The surface this binder covers is a mostly helical face of a DUF1922 domain-containing protein from Methanomicrobiaceae, where leucines and aromatic rings lie among charged side chains.

The target sequence is: MYRVIRCPGCQTFTYVDPYQHWKLCHICGEVIDASRAPVYLEVLNHRDADDLICRLESFLNDVGREDLDEDEKSKLRSEYTRWVRSRMT

Our starting binder is this nanobody: QVQLQESGGGLVQPGGSLRLSCAASGLTLGISDNGWFRQAPGKEREFVAMIKASDGSTDYADSVKGRFTISRDNGKNTVYLQMDSLKPEDTAVYYCAAVFYYEDDYGDESSYTSWGQGTQVTVSS

Here is the predicted structure of the unmutated complex.
């Protein structure tokens, strides 16, 4: 599973592959400890991560918010799981 | 628990206008792909309109193109269907739908994972 995370230095959204322990933030240069970063969402592939990050950033910018709340994050995770299951049949 | 709820249906004369609303609890519609469908008596449910979260692009069934407009207000977590120049043939129950993401299959109702219960639109002289 790929893990969507936020850079602790600049809060940009990024992702790490299943085996990555460190990631250099392209925006601010922070070295992100992927083993300690809170997981925003786990996704099956990098295309899902890229698409979600694009939509999250667009939405948050449009509404002038810094983040989703915890209920919104929980629902997002549930909707991704339901969508993945619907494609497997 | 994702729940979609349509509102704004009613009785209107031919040539009139209505605006349907779709609100969600718990689902952020602005990061979902959304659609409107309708079902007339004795007919199968058919695609009406779609809007993509990624770029806001839209598409419409040929029968409503130029008369109906889908839009989204992210601040209110609401999707709208503006229906102008209504005809008796537009009489149906209108459903809003949501899915994490679709590609070319937005006209297929099986592509959507969340549905509202519907709102009745009746166009009658």

Numbering runs sequentially along each chain, with no antibody scheme. Every structure and outcome here is computed, and none has been confirmed by experiment.

At the start, the binder's CDR1 loop lies against the target's Arg55, Leu56 and Phe59, CDR2 touches Arg55, and CDR3 reaches from Leu76 to Arg87. Each variant is built on the best design so far and compared with it.

We begin with p.Thr113Tyr in CDR3, where the threonine makes a backbone hydrogen bond to the target's Arg82. In the model, this mutation renders the binder less sticky toward the target. The tyrosine rests on Arg82 and Trp83, but the backbone bond goes, as does the bond from the binder's Ser114 to Arg82. The added packing apparently does not repay those losses.

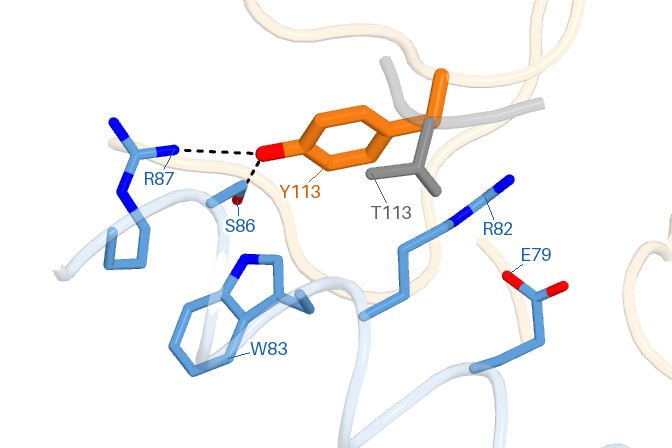
Here is p.Thr113Tyr near Arg82 and Trp83, with the old side chain gray, the new one orange and target residues blue. These views use one predicted model apiece and draw its polar contacts as dashes; a bond that most other predictions lack is treated as absent in the text.

Next comes p.Ile31Thr in CDR1. The isoleucine nestles against the target's Arg55, Leu56, Phe59 and Leu68, and its backbone hydrogen-bonds to Arg55. With this mutation, the best design so far is predicted to remain much the better binder. The model cannot place the variant reliably. Threonine is smaller and more polar, probably a poor match for this greasy patch.

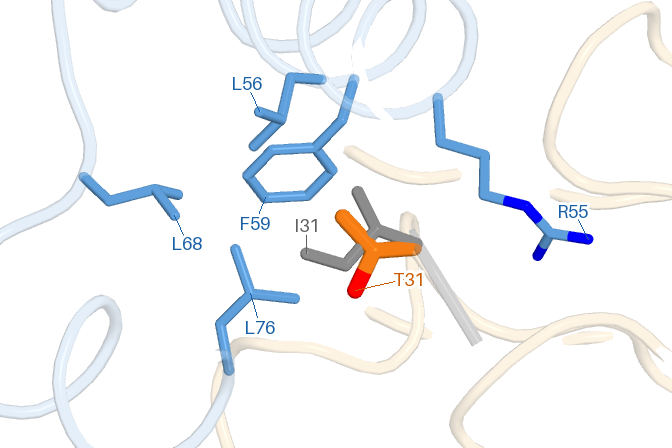
This is p.Ile31Thr beside the target's Arg55, Leu56, Phe59 and Leu68.

Now take p.Phe100Asp in CDR3. The ring sits among the target's Leu52, Leu76, Tyr80 and Trp83, while the backbone bonds to Arg55. In the presence of aspartate, predicted binding appears greatly diminished. No dependable arrangement emerges, plausibly because a short, charged group is costly to bury among hydrophobic neighbours.

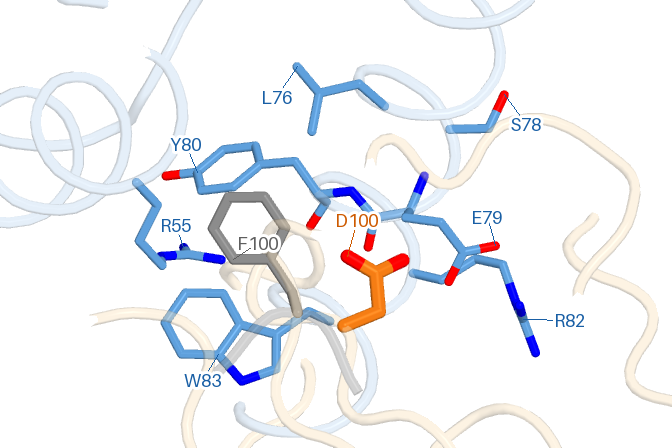
Overlaid on the earlier pose, p.Phe100Asp is shown with the target's Leu76, Tyr80 and Trp83.

One variant combines p.Ser54Phe, p.Asp105Gly and p.Thr113Arg. The serine grazes the target's Arg55, the aspartate forms a salt bridge with Arg87, and the threonine has its bond to Arg82. What the trio does to modelled binding is weaken it sharply. The binder's position becomes uncertain. Losing a salt bridge and bringing a positive charge near Arg82 could both hurt, but we cannot separate the effects.

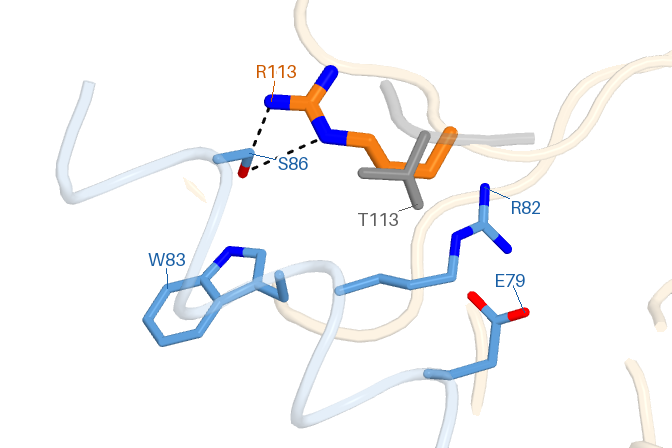
We see p.Thr113Arg near the target's Glu79, Arg82 and Trp83.

Consider p.Gly26Gln, p.Thr28Phe and p.Ala53Asp together. The glycine skims the target's Asp71, Glu72 and Lys75, the threonine leans on Phe59, and the alanine on Arg55. These mutations render the binder far less sticky in the prediction. There is no trustworthy complex to inspect. All three residues grow, so crowding is possible, though we cannot assign it to any one.

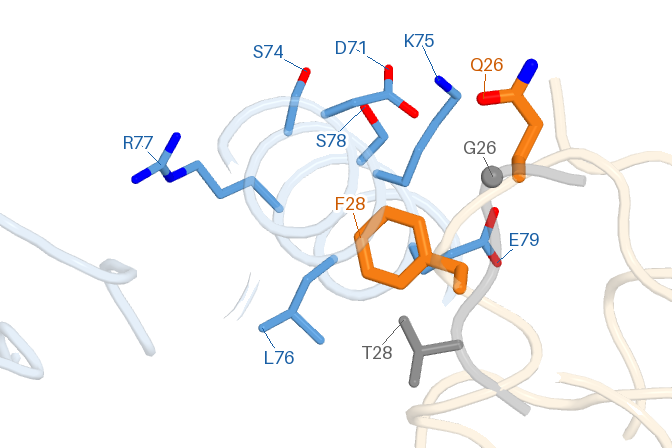
On the earlier pose, p.Thr28Phe and p.Gly26Gln appear with the target's Asp71, Lys75 and Glu79.

We turn to p.Gly30Val, p.Ser54Gly and p.Phe100Ser. The glycine and serine lightly touch the target's Phe59 and Arg55, respectively, and the phenylalanine occupies its hydrophobic site. Against this variant, the best design so far is expected to bind far better. The binder shifts: Val30 meets the target's Phe59, Gly54 makes a backbone bond to Ser58, and Ser100 bonds to Glu79. Meanwhile, the binder's Thr28 and Ile31 leave Phe59. Lost hydrophobic packing is a likely cause, although the mutations are not isolated.

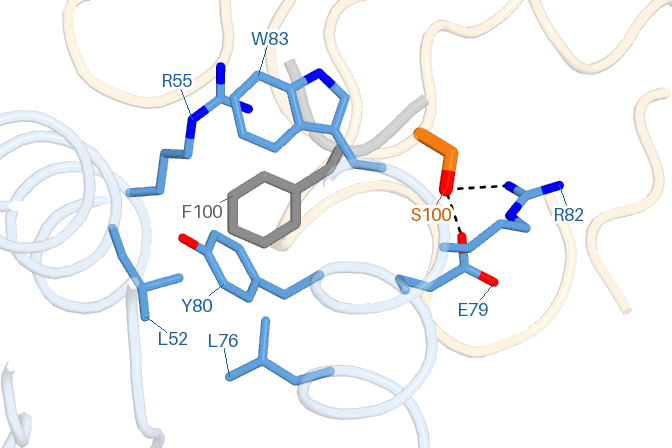
This view places p.Phe100Ser with the target's Leu76, Glu79 and Trp83.

With p.Asp105His, we change only the residue that pairs with the target's Arg87. In its presence, computed binding appears diminished. Histidine finds no lasting partner. The binder's Glu103 pairs with Arg87 instead, and its Asp33 with Arg55, yet these bridges seem not to make up for the original one.

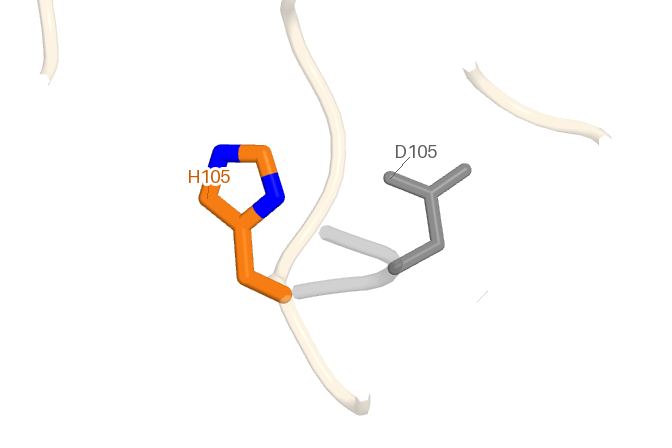
Here p.Asp105His is overlaid on the new pose, with no target residue close enough to draw.

In p.Phe100Trp, a larger ring replaces the one against the target's Leu52, Leu76, Tyr80 and Trp83. What this does to predicted binding is weaken it. Tryptophan keeps those neighbours and the backbone bond, and also presses on Leu41, Arg55 and Glu79. The contacts alone do not explain the result; perhaps the rigid double ring fits awkwardly.

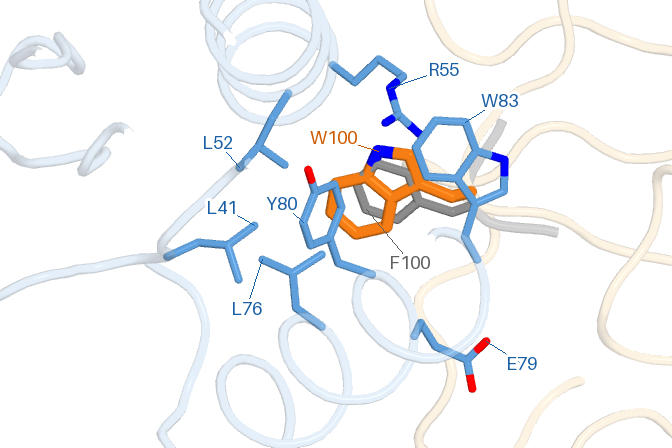
We see p.Phe100Trp among the target's Leu41, Leu52, Leu76, Tyr80 and Trp83.

Now we have p.Val99Ile, p.Asp105Asn and p.Ser114Gly. The valine lies on the target's Trp83, the aspartate pairs with Arg87, and the serine bonds to Arg82. Together, the mutations render the modelled binder less sticky. Ile99 only brushes the target's Arg55, Asn105 and Gly114 hold no stable contact, and the binder's Phe100 loses its backbone bond. CDR3 seems to loosen at several points at once.

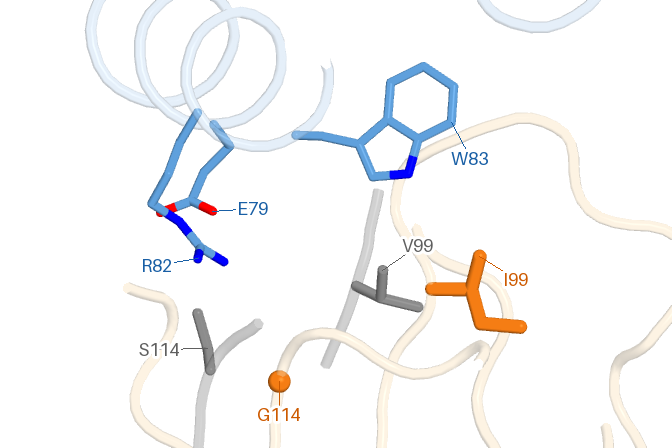
These are p.Val99Ile and p.Ser114Gly, with the target's Glu79, Arg82 and Trp83.

Another variant joins p.Gly30Ala, p.Tyr101His and p.Thr113Gly. The glycine grazes the target's Phe59, the tyrosine rests on Trp83 and bonds to it through the backbone, and the threonine bonds to Arg82. The best design so far is predicted to stay the better binder. Ala30 now lies on Phe59 while the binder's Thr28 leaves it. His101 touches Trp83 without the hydrogen bond, and Gly113 has no steady partner. The missing bonds may account for the decline.

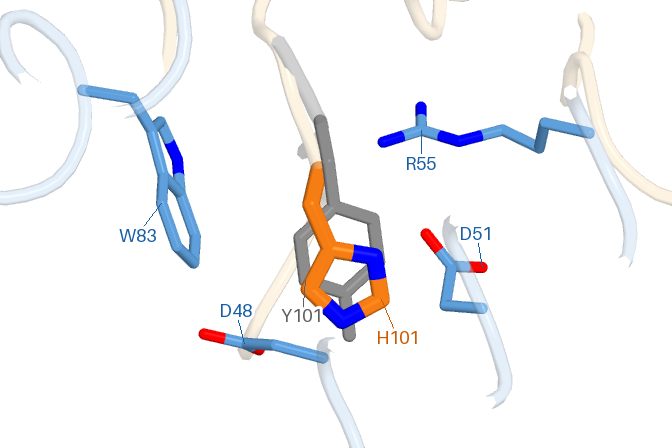
This is p.Tyr101His with the target's Asp51, Arg55 and Trp83.

With p.Ile31Leu, we return to the isoleucine against the target's Arg55, Leu56, Phe59 and Leu68. In the presence of leucine, predicted binding appears enhanced, and we carry the mutation forward. Leucine preserves those contacts and the backbone bond, and also reaches Leu76; the binder's Phe100 picks up Glu79. Moving the branch farther from the backbone probably improves the fit while keeping the hydrophobic character that threonine gave up.

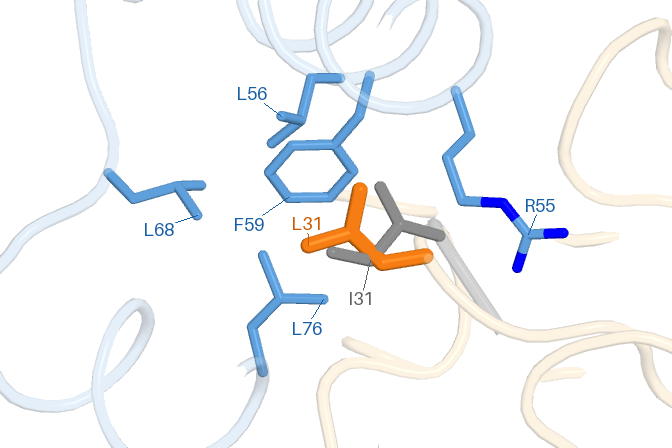
Here p.Ile31Leu sits among the target's Leu56, Phe59, Leu68 and Leu76.

On that background come p.Asp33Trp, p.Ala53Pro and p.Glu103Asp. The aspartate skims the target's Arg55, the alanine rests on it, and the glutamate, in this model, pairs with Arg87. What they do to computed binding is strengthen it, so all three stay. Each new residue keeps much the same contact, and the changes lie elsewhere. The binder's Ser54 gains a backbone bond to Ser58, and its Tyr101 settles against Glu79 and Tyr80, while Leu31 leaves Leu76 and Phe100 leaves Tyr80. Proline may steady CDR2, but no single mutation can take the credit.

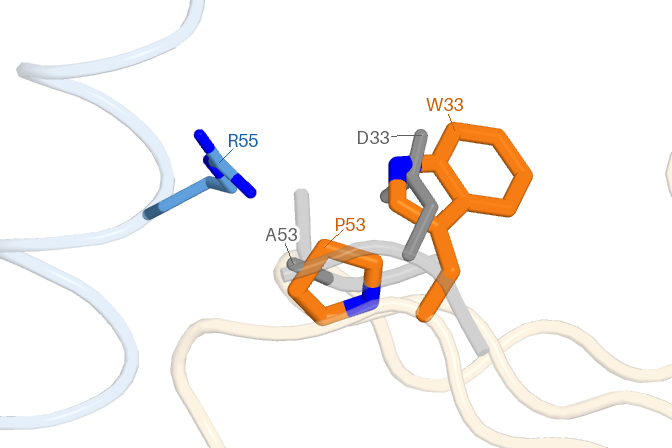
We see p.Ala53Pro and p.Asp33Trp with the target's Arg55.

Next is p.Pro53Asp, replacing the ring that lies against the target's Arg55. This mutation renders the binder much less sticky in the model, and no reliable placement is found. You might expect aspartate to pair with arginine, but alanine and proline suggest that this spot prefers compact, nonpolar contact.

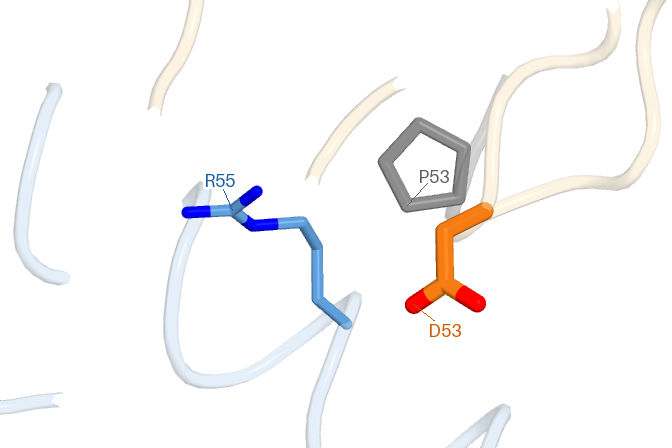
Laid onto the earlier pose, p.Pro53Asp appears beside the target's Arg55.

Then we try p.Phe100Met. By now the phenylalanine lies against the target's Lys75, Leu76 and Glu79, still with its backbone bond to Arg55. With methionine, the best design so far is predicted to be outperformed, and this variant takes its place. Met100 keeps the bond and the packing on Leu76 and Glu79. The binder's Leu27 now meets Lys75, and its Tyr101 hydrogen-bonds to the backbone of Leu76. A flexible hydrophobic chain may leave those neighbours room to settle, offering packing that aspartate and serine lack without tryptophan's bulk.

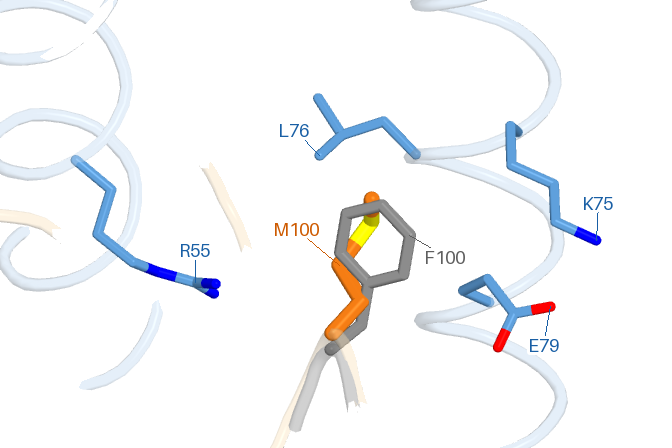
This is p.Phe100Met with the target's Arg55, Lys75, Leu76 and Glu79.

Consider p.Pro53Tyr, again at the proline touching the target's Arg55. In its presence, modelled binding appears severely diminished. The model settles on no convincing complex. Tyrosine can stack on arginine, but here it is probably too large, or the loop may depend on the proline's shape.

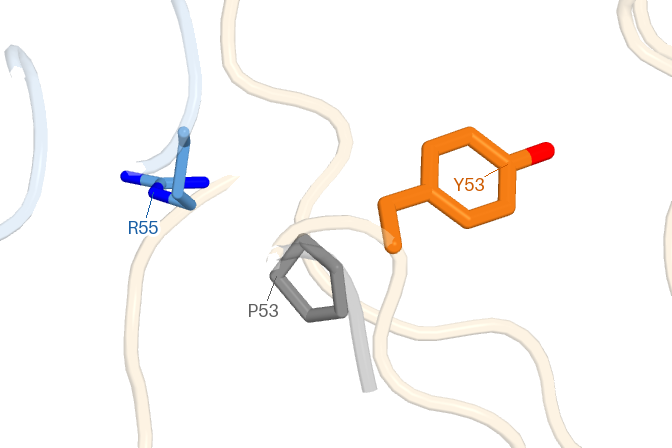
Overlaid on the earlier pose, p.Pro53Tyr is shown near the target's Arg55.

Now combine p.Leu31Gln, p.Ser54Thr and p.Tyr101Phe. The leucine fills the patch by the target's Leu56 and Phe59, and the serine bonds to Ser58. The tyrosine lies against Arg55, Glu79, Tyr80 and Trp83, with hydrogen bonds to Leu76 and Trp83. What these mutations do to predicted binding is weaken it greatly. The placement becomes unreliable. Glutamine brings polarity to a greasy site and phenylalanine lacks tyrosine's hydroxyl; either could matter, as could the threonine.

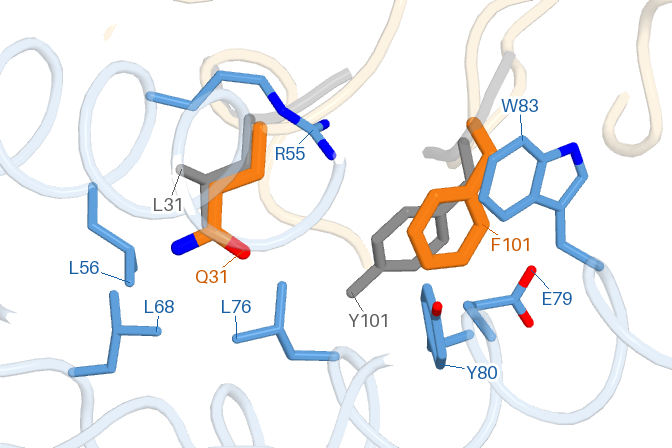
On the earlier pose, p.Tyr101Phe and p.Leu31Gln appear with the target's Leu56, Leu76, Tyr80 and Trp83.

The best design overall therefore carries p.Ile31Leu, p.Asp33Trp, p.Ala53Pro, p.Phe100Met and p.Glu103Asp. It is predicted to bind far better than the starting nanobody, with a confidently modelled interface.

Its sequence is: QVQLQESGGGLVQPGGSLRLSCAASGLTLGLSWNGWFRQAPGKEREFVAMIKPSDGSTDYADSVKGRFTISRDNGKNTVYLQMDSLKPEDTAVYYCAAVMYYDDDYGDESSYTSWGQGTQVTVSS

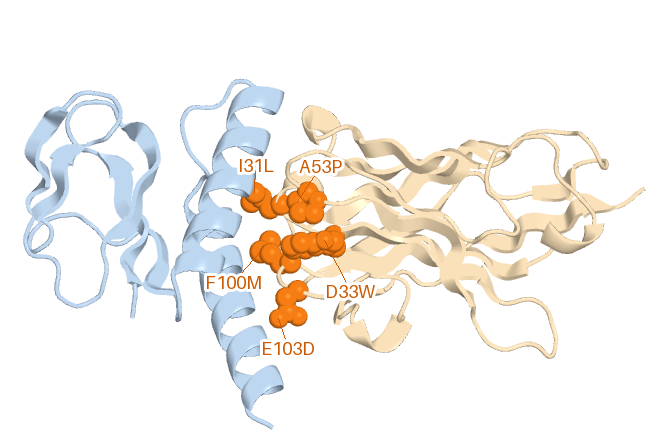
In the whole final complex, the target is pale blue, the binder pale orange, and side chains that differ from the start are orange spheres.

So what does this target want? The predictions favor a binder gathered around the target's Arg55, which takes backbone hydrogen bonds from binder positions 31 and 100 and packing from Trp33 and Pro53. They favor leucine at 31, against the target's Leu56, Phe59 and Leu68, and a flexible hydrophobic methionine at 100, against Leu76 and Glu79. Position 53 does best compact and nonpolar. Tyrosine at 101 spans the target's Tyr80 and Trp83 and bonds to the backbone of Leu76, though it was never changed alone. Around this core, the binder's Thr28 and framework Asn74 cover Phe59, with Asn74 also bonding to Asp62.

The predictions disfavor polar side chains at 31 and 100, tryptophan at 100, and aspartate or tyrosine at 53. They also favor keeping Thr113 beside the target's Arg82 and retaining Asp105, although its bridge to Arg87 is not among the final contacts. Above all, they favor a close fit over added bulk, since a side chain that touches more of this target need not improve predicted binding.